# Reshaping a minibinder for a Rhizobium HdeA/HdeB chaperone

The starting design is a 75-residue helical minibinder that lays its first two helices and N-terminal loop against an HdeA/HdeB family chaperone from an unclassified Rhizobium.

Target: MRKAIATLGFGILMAVSTQSHAEVLDMSTLKCSDTANWSEDEAGLVMFWMHGYYGGKAEDTRVDFDAITAVAGKLSEACAANPEVGLMTALKSVVGE

Starting design: SSRRLSEAEKRQILEEGRGYVLANAARAIRRARRRGDPELVRRATAAQRELFRRLLHLVDPDAPVDDFDRFVASL

The two are predicted to dock like this:
């Protein structure tokens, strides 16, 4: 098994030690159009994940609560403009890639 | 057209996101501890706890944050 970098950032020793063989979502497969009618729960989950993942990837330990709202708004705008683009691609453009 | 997330996918996203957010918090707190300033550690911990609370409450506004406190105690 290829390791922690393989698909969804899973590490063998992740806190979710009971991860089953059930369908595993690869976040890179989501498109902006996929989010069009998401509930607050779905949007909140993805924003939670995105903040954790990109905050860790950037090794940014500074806390900026206003940036969370700004990123969500900018992502919504980018996705409305480009519905066929990958969700993670749109996020990269918003956070300064 | 939109795509719904299954319950298994939602659980996966929640658990992965939680892991990432807690790992980020641990990094910040350990960095503060290495500086040897107890006030810096207290402020970093409080800031990370508030960030965790705000992020968790995007998902569930009523979720308790006491698992953050248990996590920090284990560092």
């Amino acid at each position: 098994m290829r390791k922690a970098i393989a698909t969804l950032g899973f590490g063998i020793l992740m806190a979710v030690s009971t991860q089953s063989h059930a369908e595993v979502l690869d976040m890179s497969t989501l498109k902006c159009s996929d989010t069009a009618n998401w509930s607050e729960d779905e949007a909140g989950l993805v924003m939670f994940w995105m903040h954790g993942y990109y905050g860790g990837k950037a090794e940014d330990t500074r806390v900026d609560f206003d940036a969370i709202t700004a990123v969500a708004g900018k992502l919504s705008e980018a996705c409305a403009a480009n519905p066929e683009v990958g969700l993670m691609t749109a996020l990269k453009s918003v956070v300064g890639e | 057209s939109s795509r719904r997330l299954s319950e298994a996918e939602k659980r996966q996203i929640l658990e992965e996101g939680r892991g990432y957010v807690l790992a980020n918090a641990a990094r910040a707190i350990r960095r503060a501890r290495r500086r040897g300033d107890p006030e810096l550690v207290r402020r970093a911990t409080a800031a990370q706890r508030e960030l965790f609370r705000r992020l968790l409450h995007l998902v569930d506004p009523d979720a308790p944050v006491d698992d953050f406190d248990r996590f920090v105690a284990s560092l």

Helix 1 runs along target Leu25, Leu45 and Trp49. Helix 2 covers target Phe48, Val63 and Phe65, while the loop reaches target Trp38. All structures and binding effects here are computed, and none has been tested experimentally. Each variant is built on the current lead and compared with it.

## p.Leu5Ile + p.Glu15Lys

Problem: What do a loop leucine's isomer and a charge reversal in helix 1 do?

Solution: Predicted affinity holds steady, so the starting design stays. Ile5 still rests on target Trp38 but loses leucine's packing and backbone hydrogen bond with target Glu42. Position 15 makes no lasting contact with either charge.

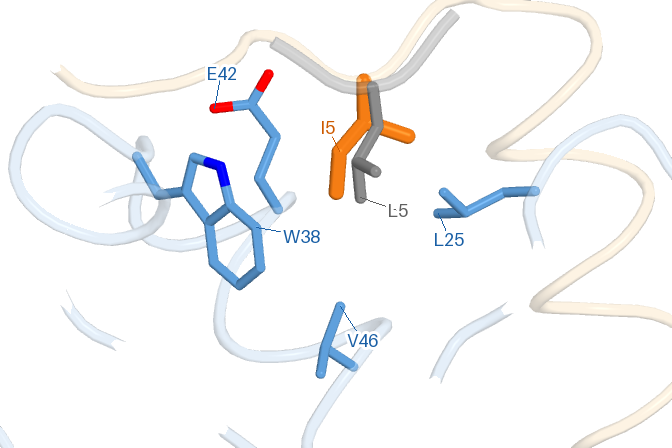
Binder p.Leu5Ile near target Trp38 and Glu42, with the old side chain gray, the new one orange and target residues blue. Each close-up shows one of several predicted models, with close polar atoms joined by dashes; the discussion ignores those that don't recur across predictions.

## p.Gln12Trp

Problem: How does a large aromatic fare in helix 1?

Solution: Predicted affinity rises, making this the current lead. Gln12 touches target Val24 and Leu25 and hydrogen-bonds to the latter's backbone. Trp12 gives up that bond but extends its packing to target Glu23 and Met27, and the broader coverage probably compensates.

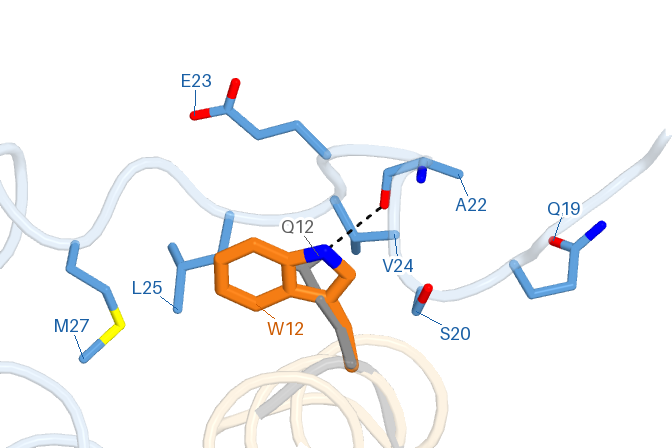
Binder p.Gln12Trp beside target Glu23, Val24, Leu25 and Met27.

## p.Tyr20Phe + p.Val59Asn

Problem: What if helix 1 loses a hydroxyl and helix 2 gains an amide?

Solution: Predicted affinity rises, and both substitutions carry forward. Phe20 covers target Trp49, Gly52 and Tyr53 just as tyrosine does, while Asn59 gives up valine's contact with target Leu45. Elsewhere, binder Leu51 and Arg54 pick up target Phe48. Neither substitution can be credited alone.

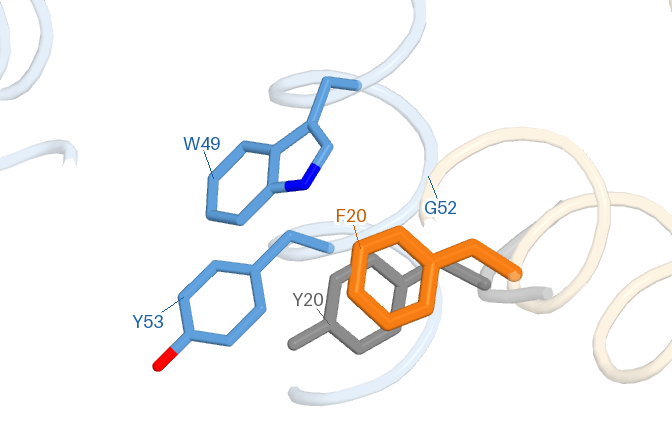
Binder p.Tyr20Phe with target Trp49, Gly52 and Tyr53.

## p.Leu5Ala

Problem: Does side-chain size matter in the N-terminal loop?

Solution: Predicted affinity falls sharply, and the variant is dropped. Ala5 still touches target Trp38, but offers much less nonpolar surface. Since isoleucine is tolerated here, the position likely needs hydrophobic bulk.

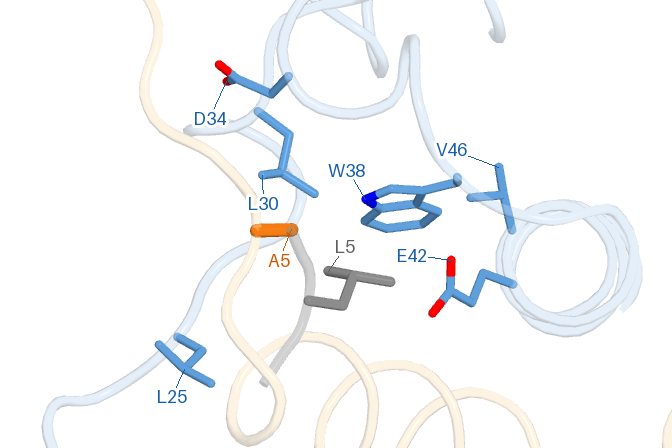
Binder p.Leu5Ala among target Leu30, Trp38 and Glu42.

## p.Arg11Glu + p.Trp12Gln + p.Ala44Gln + p.Gln48His

Problem: What comes of restoring glutamine at position 12 alongside three polar substitutions?

Solution: A rise in predicted affinity makes this the current lead. Gln44 hydrogen-bonds to both the side chain and backbone of target Thr61, where alanine has no stable contact. His48 trades glutamine's bond to that backbone for packing on target Val63. Gln12 regains its bond to target Leu25, and position 11 stays off the interface. The new bonds may help, but the four changes cannot be separated.

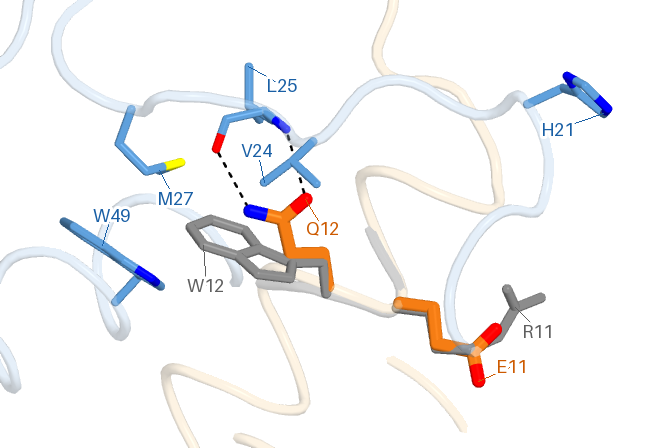
Binder p.Trp12Gln and p.Arg11Glu, shown with target Val24, Leu25 and Met27.

## p.Arg31Gln + p.Gln44Glu

Problem: What happens when both helices become more negative?

Solution: Predicted affinity is essentially unchanged, and the lead stays. Gln31 loses arginine's salt bridge and backbone bond to target Glu59, and Glu44 loses the bonds to target Thr61. Binder Arg27 and His48 form new polar contacts with those same residues, possibly filling in.

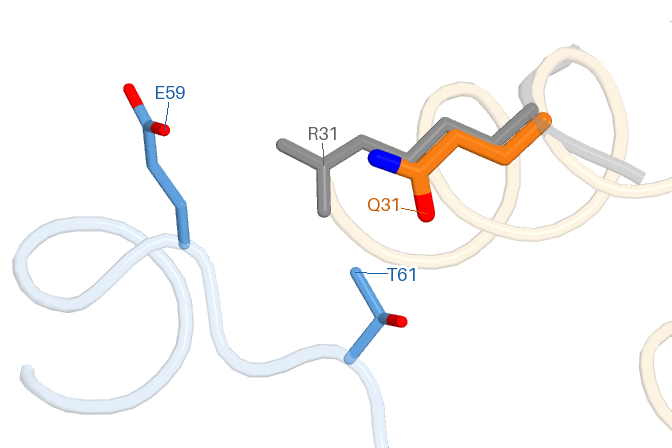
Binder p.Arg31Gln near target Glu59 and Thr61.

## p.Glu50Phe

Problem: How does an aromatic ring compare with an acid in helix 2?

Solution: Predicted affinity falls, so Glu50 remains. Both side chains lie against target Phe65. Pairing two rings sounds attractive, but it brings no new partner, and the contacts leave the loss unexplained.

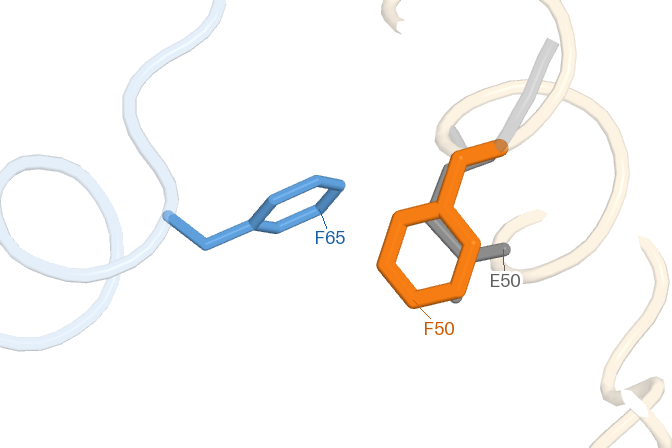
Binder p.Glu50Phe next to target Phe65.

## p.Lys10Val

Problem: What does a short, branched residue do in place of this helix 1 lysine?

Solution: Predicted affinity barely moves, and Lys10 stays. Lysine lies against target Leu45 and forms a salt bridge with target Glu42, whereas valine only grazes them. The bridge appears dispensable, perhaps because water competes for such charges.

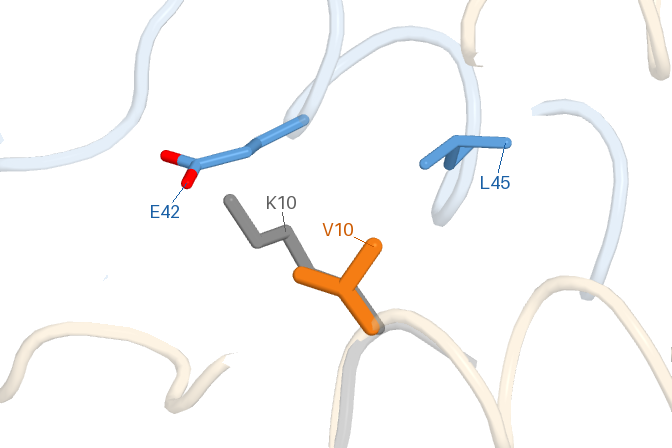
Binder p.Lys10Val with target Glu42 and Leu45.

## p.Arg31Glu + p.Phe71Ser

Problem: What follows a charge reversal in helix 1 and a smaller residue in helix 3?

Solution: The lead is kept, with predicted affinity about level. Glu31 forfeits the salt bridge to target Glu59 and only brushes target Thr61, again suggesting Arg31 is optional. Neither residue at position 71 engages the target consistently.

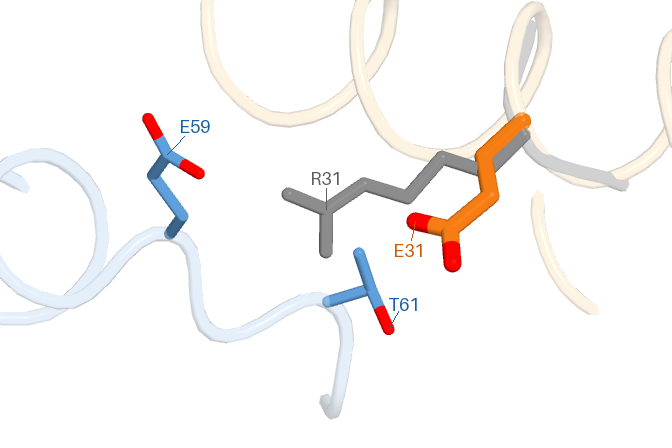
Binder p.Arg31Glu beside target Glu59 and Thr61.

## p.Arg3Ile + p.Phe20Leu + p.Arg27Gln + p.Leu55Tyr

Problem: How do substitutions spread over the loop and two helices add up?

Solution: Together they lower predicted affinity and are discarded. Ile3, Leu20 and Gln27 keep their predecessors' partners, and Tyr55 adds target Leu45 to its contact with target Phe48. Binder Ile13 and Glu16 lose packing on target Val46 and Trp49, respectively. The fit may be looser, though no single cause is isolated.

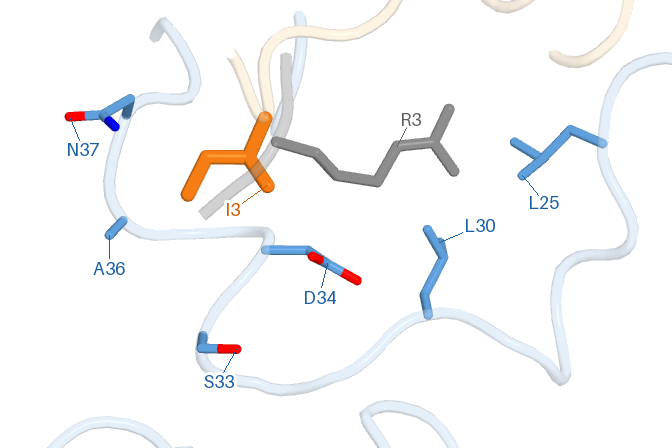
Binder p.Arg3Ile near target Leu30, Asp34 and Asn37.

## p.Glu16Ile + p.Phe20Tyr

Problem: What if helix 1 exchanges an acid for isoleucine and regains its hydroxyl?

Solution: Predicted affinity falls steeply, and the lead is retained. Ile16 touches target Trp49 but cannot accept the hydrogen bond that glutamate does. Tyr20 keeps phenylalanine's partners. The lost bond is a plausible cause, although the tyrosine may contribute.

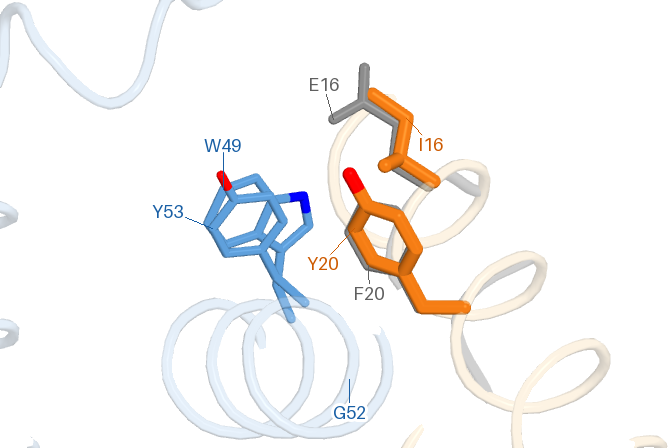
Binder p.Phe20Tyr and p.Glu16Ile with target Trp49, Gly52 and Tyr53.

## p.Gln12Arg + p.Leu51Arg

Problem: What is the effect of adding an arginine to each interface helix?

Solution: The fall in predicted affinity is large, so neither is kept. Arg12 leaves target Leu25 for target Ala22. Arg51 hydrogen-bonds to target His51 and still meets target Val63 and Phe65, but loses target Phe48. A charge in this nonpolar patch is probably costly, though either arginine could be responsible.

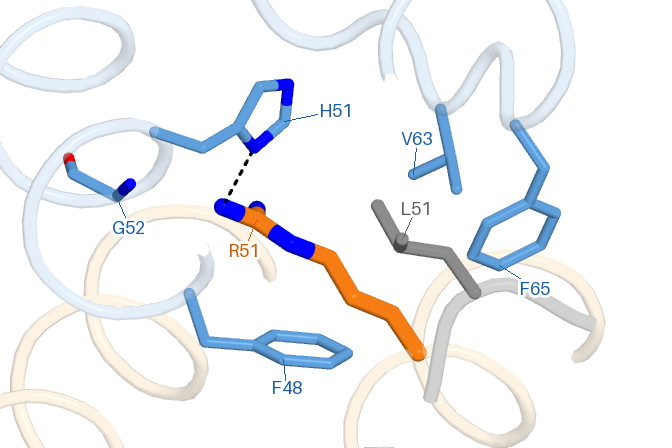
Binder p.Leu51Arg among target Phe48, His51, Val63 and Phe65.

## p.Leu5Gly + p.Ile13Phe + p.Phe20Leu + p.Arg54Leu

Problem: How does the binder respond to resizing four side chains?

Solution: Predicted affinity falls a long way, and the lead stands. The complex cannot be modeled reliably, so the new contacts are unknown. Gly5 removes even more bulk than alanine, and Phe13 might crowd the site isoleucine fills, but both explanations are speculative.

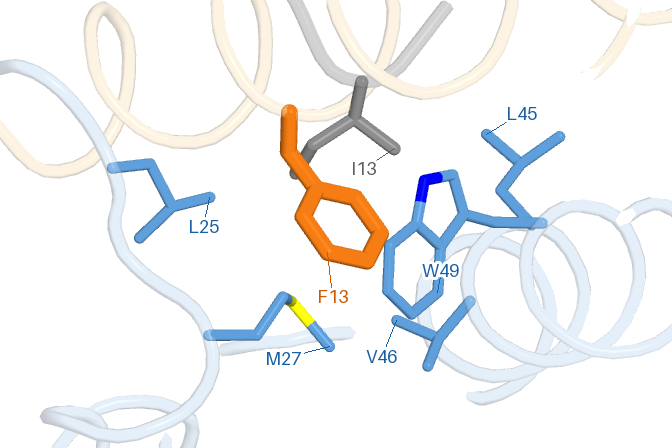
Binder p.Ile13Phe with target Leu25, Met27, Leu45, Val46 and Trp49.

## p.Ile13Val + p.Ala28Tyr

Problem: What if one helix 1 residue shrinks while another grows?

Solution: This pair is set aside after a large fall in predicted affinity. Val13 keeps four of isoleucine's partners but loses target Leu25. Tyr28 leaves alanine's spot on target Thr61, touching target Lys57 and bonding to the backbone of target Gly55. An underfilled site or an oversized ring could each explain it.

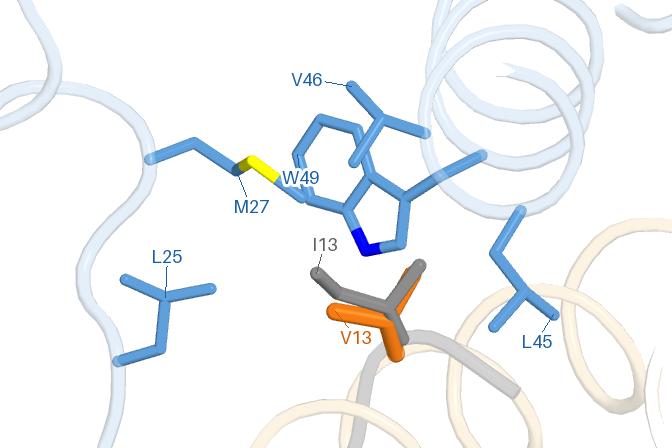
Binder p.Ile13Val amid target Leu25, Met27, Leu45, Val46 and Trp49.

## p.Arg3Tyr + p.Arg4Gln + p.Lys10Ile + p.Arg54Leu

Problem: What does removing four positive charges do?

Solution: Predicted affinity stays much the same, as does the lead. Tyr3 keeps target Asp34 but loses a backbone bond to target Trp38, and position 4 remains marginal. Ile10 loses the salt bridge to target Glu42, while Leu54 covers target Phe48 and Phe65 as arginine does. These charges seem to matter little.

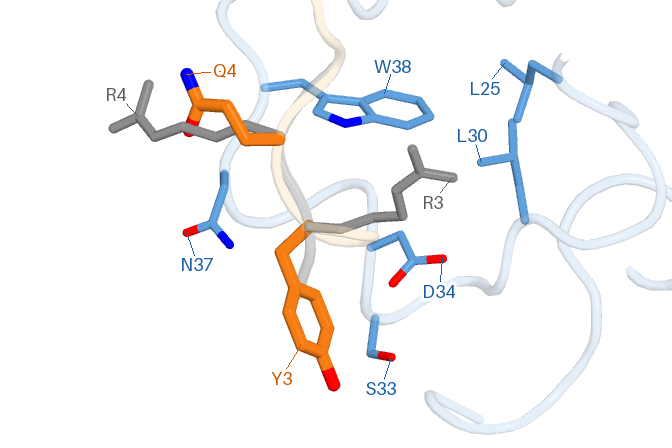
Binder p.Arg3Tyr and p.Arg4Gln near target Asp34, Asn37 and Trp38.

## p.Glu9Leu

Problem: How does a nonpolar residue fare early in helix 1?

Solution: No clear change in predicted affinity results, and Glu9 is retained. Both side chains touch target Leu25. Binder Ile13 loses its contact with that residue, so packing may simply be redistributed.

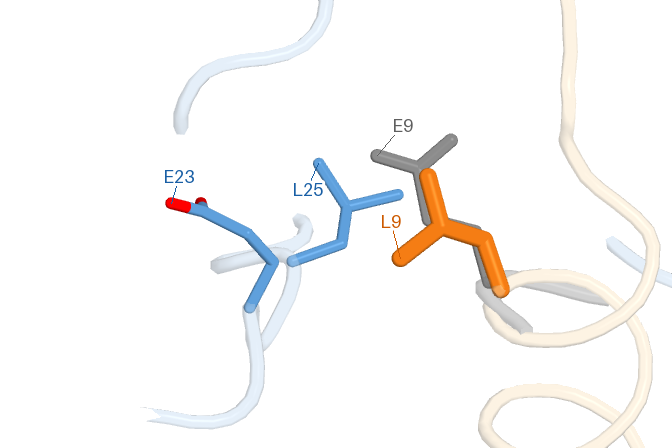
Binder p.Glu9Leu beside target Glu23 and Leu25.

## p.Arg27Lys

Problem: Does the type of positive side chain matter late in helix 1?

Solution: Predicted affinity is level, leaving the lead in place. Arg27 lies against target Glu59 and Thr61; Lys27 keeps the threonine contact and forms a salt bridge with the glutamate. Once more, charge pairing here seems to count for little.

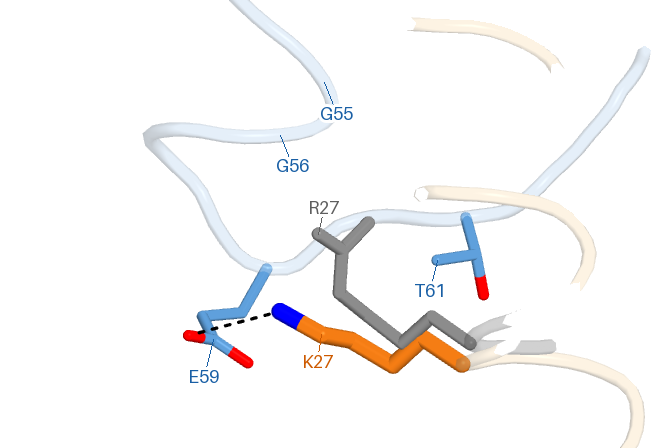
Binder p.Arg27Lys with target Glu59 and Thr61.

## What this target wants

The best design carries p.Arg11Glu + p.Tyr20Phe + p.Ala44Gln + p.Gln48His + p.Val59Asn, with position 12 back at glutamine. Its modeled interface is confident, and its predicted affinity is far above the starting design's.

Final design: SSRRLSEAEKEQILEEGRGFVLANAARAIRRARRRGDPELVRRQTAAHRELFRRLLHLNDPDAPVDDFDRFVASL

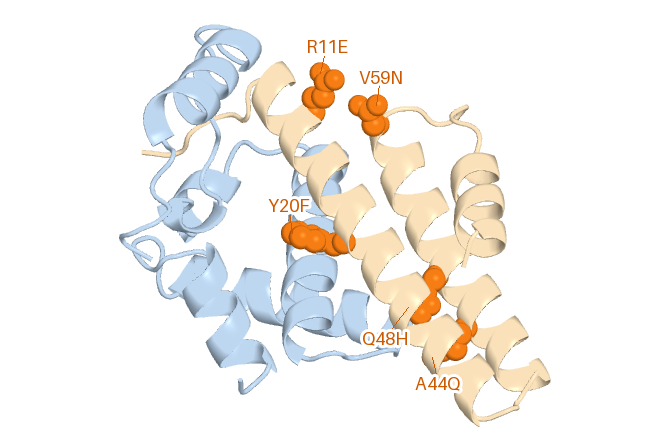
The final complex, with the target pale blue, the binder pale orange and side chains that differ from the start as orange spheres.

The predictions favor well-fitted nonpolar contacts: leucine or isoleucine at binder position 5 against target Trp38, Ile13 among target Leu25, Met27, Leu45, Val46 and Trp49, and Leu51 across target Phe48, Val63 and Phe65. They also favor Phe20 over target Gly52, with Glu16 hydrogen-bonding to target Trp49. Except at position 5, these preferences rest on combined substitutions.

Gln44 and His48 arrive with a predicted gain near target Thr61 and Val63, though Gln44's bonds appear replaceable. Salt bridges to target Glu42 and Glu59 look optional. The models argue against shrinking position 5 or placing phenylalanine at 50 and, more tentatively, against resizing Ile13, enlarging Ala28 or putting a charge at 51.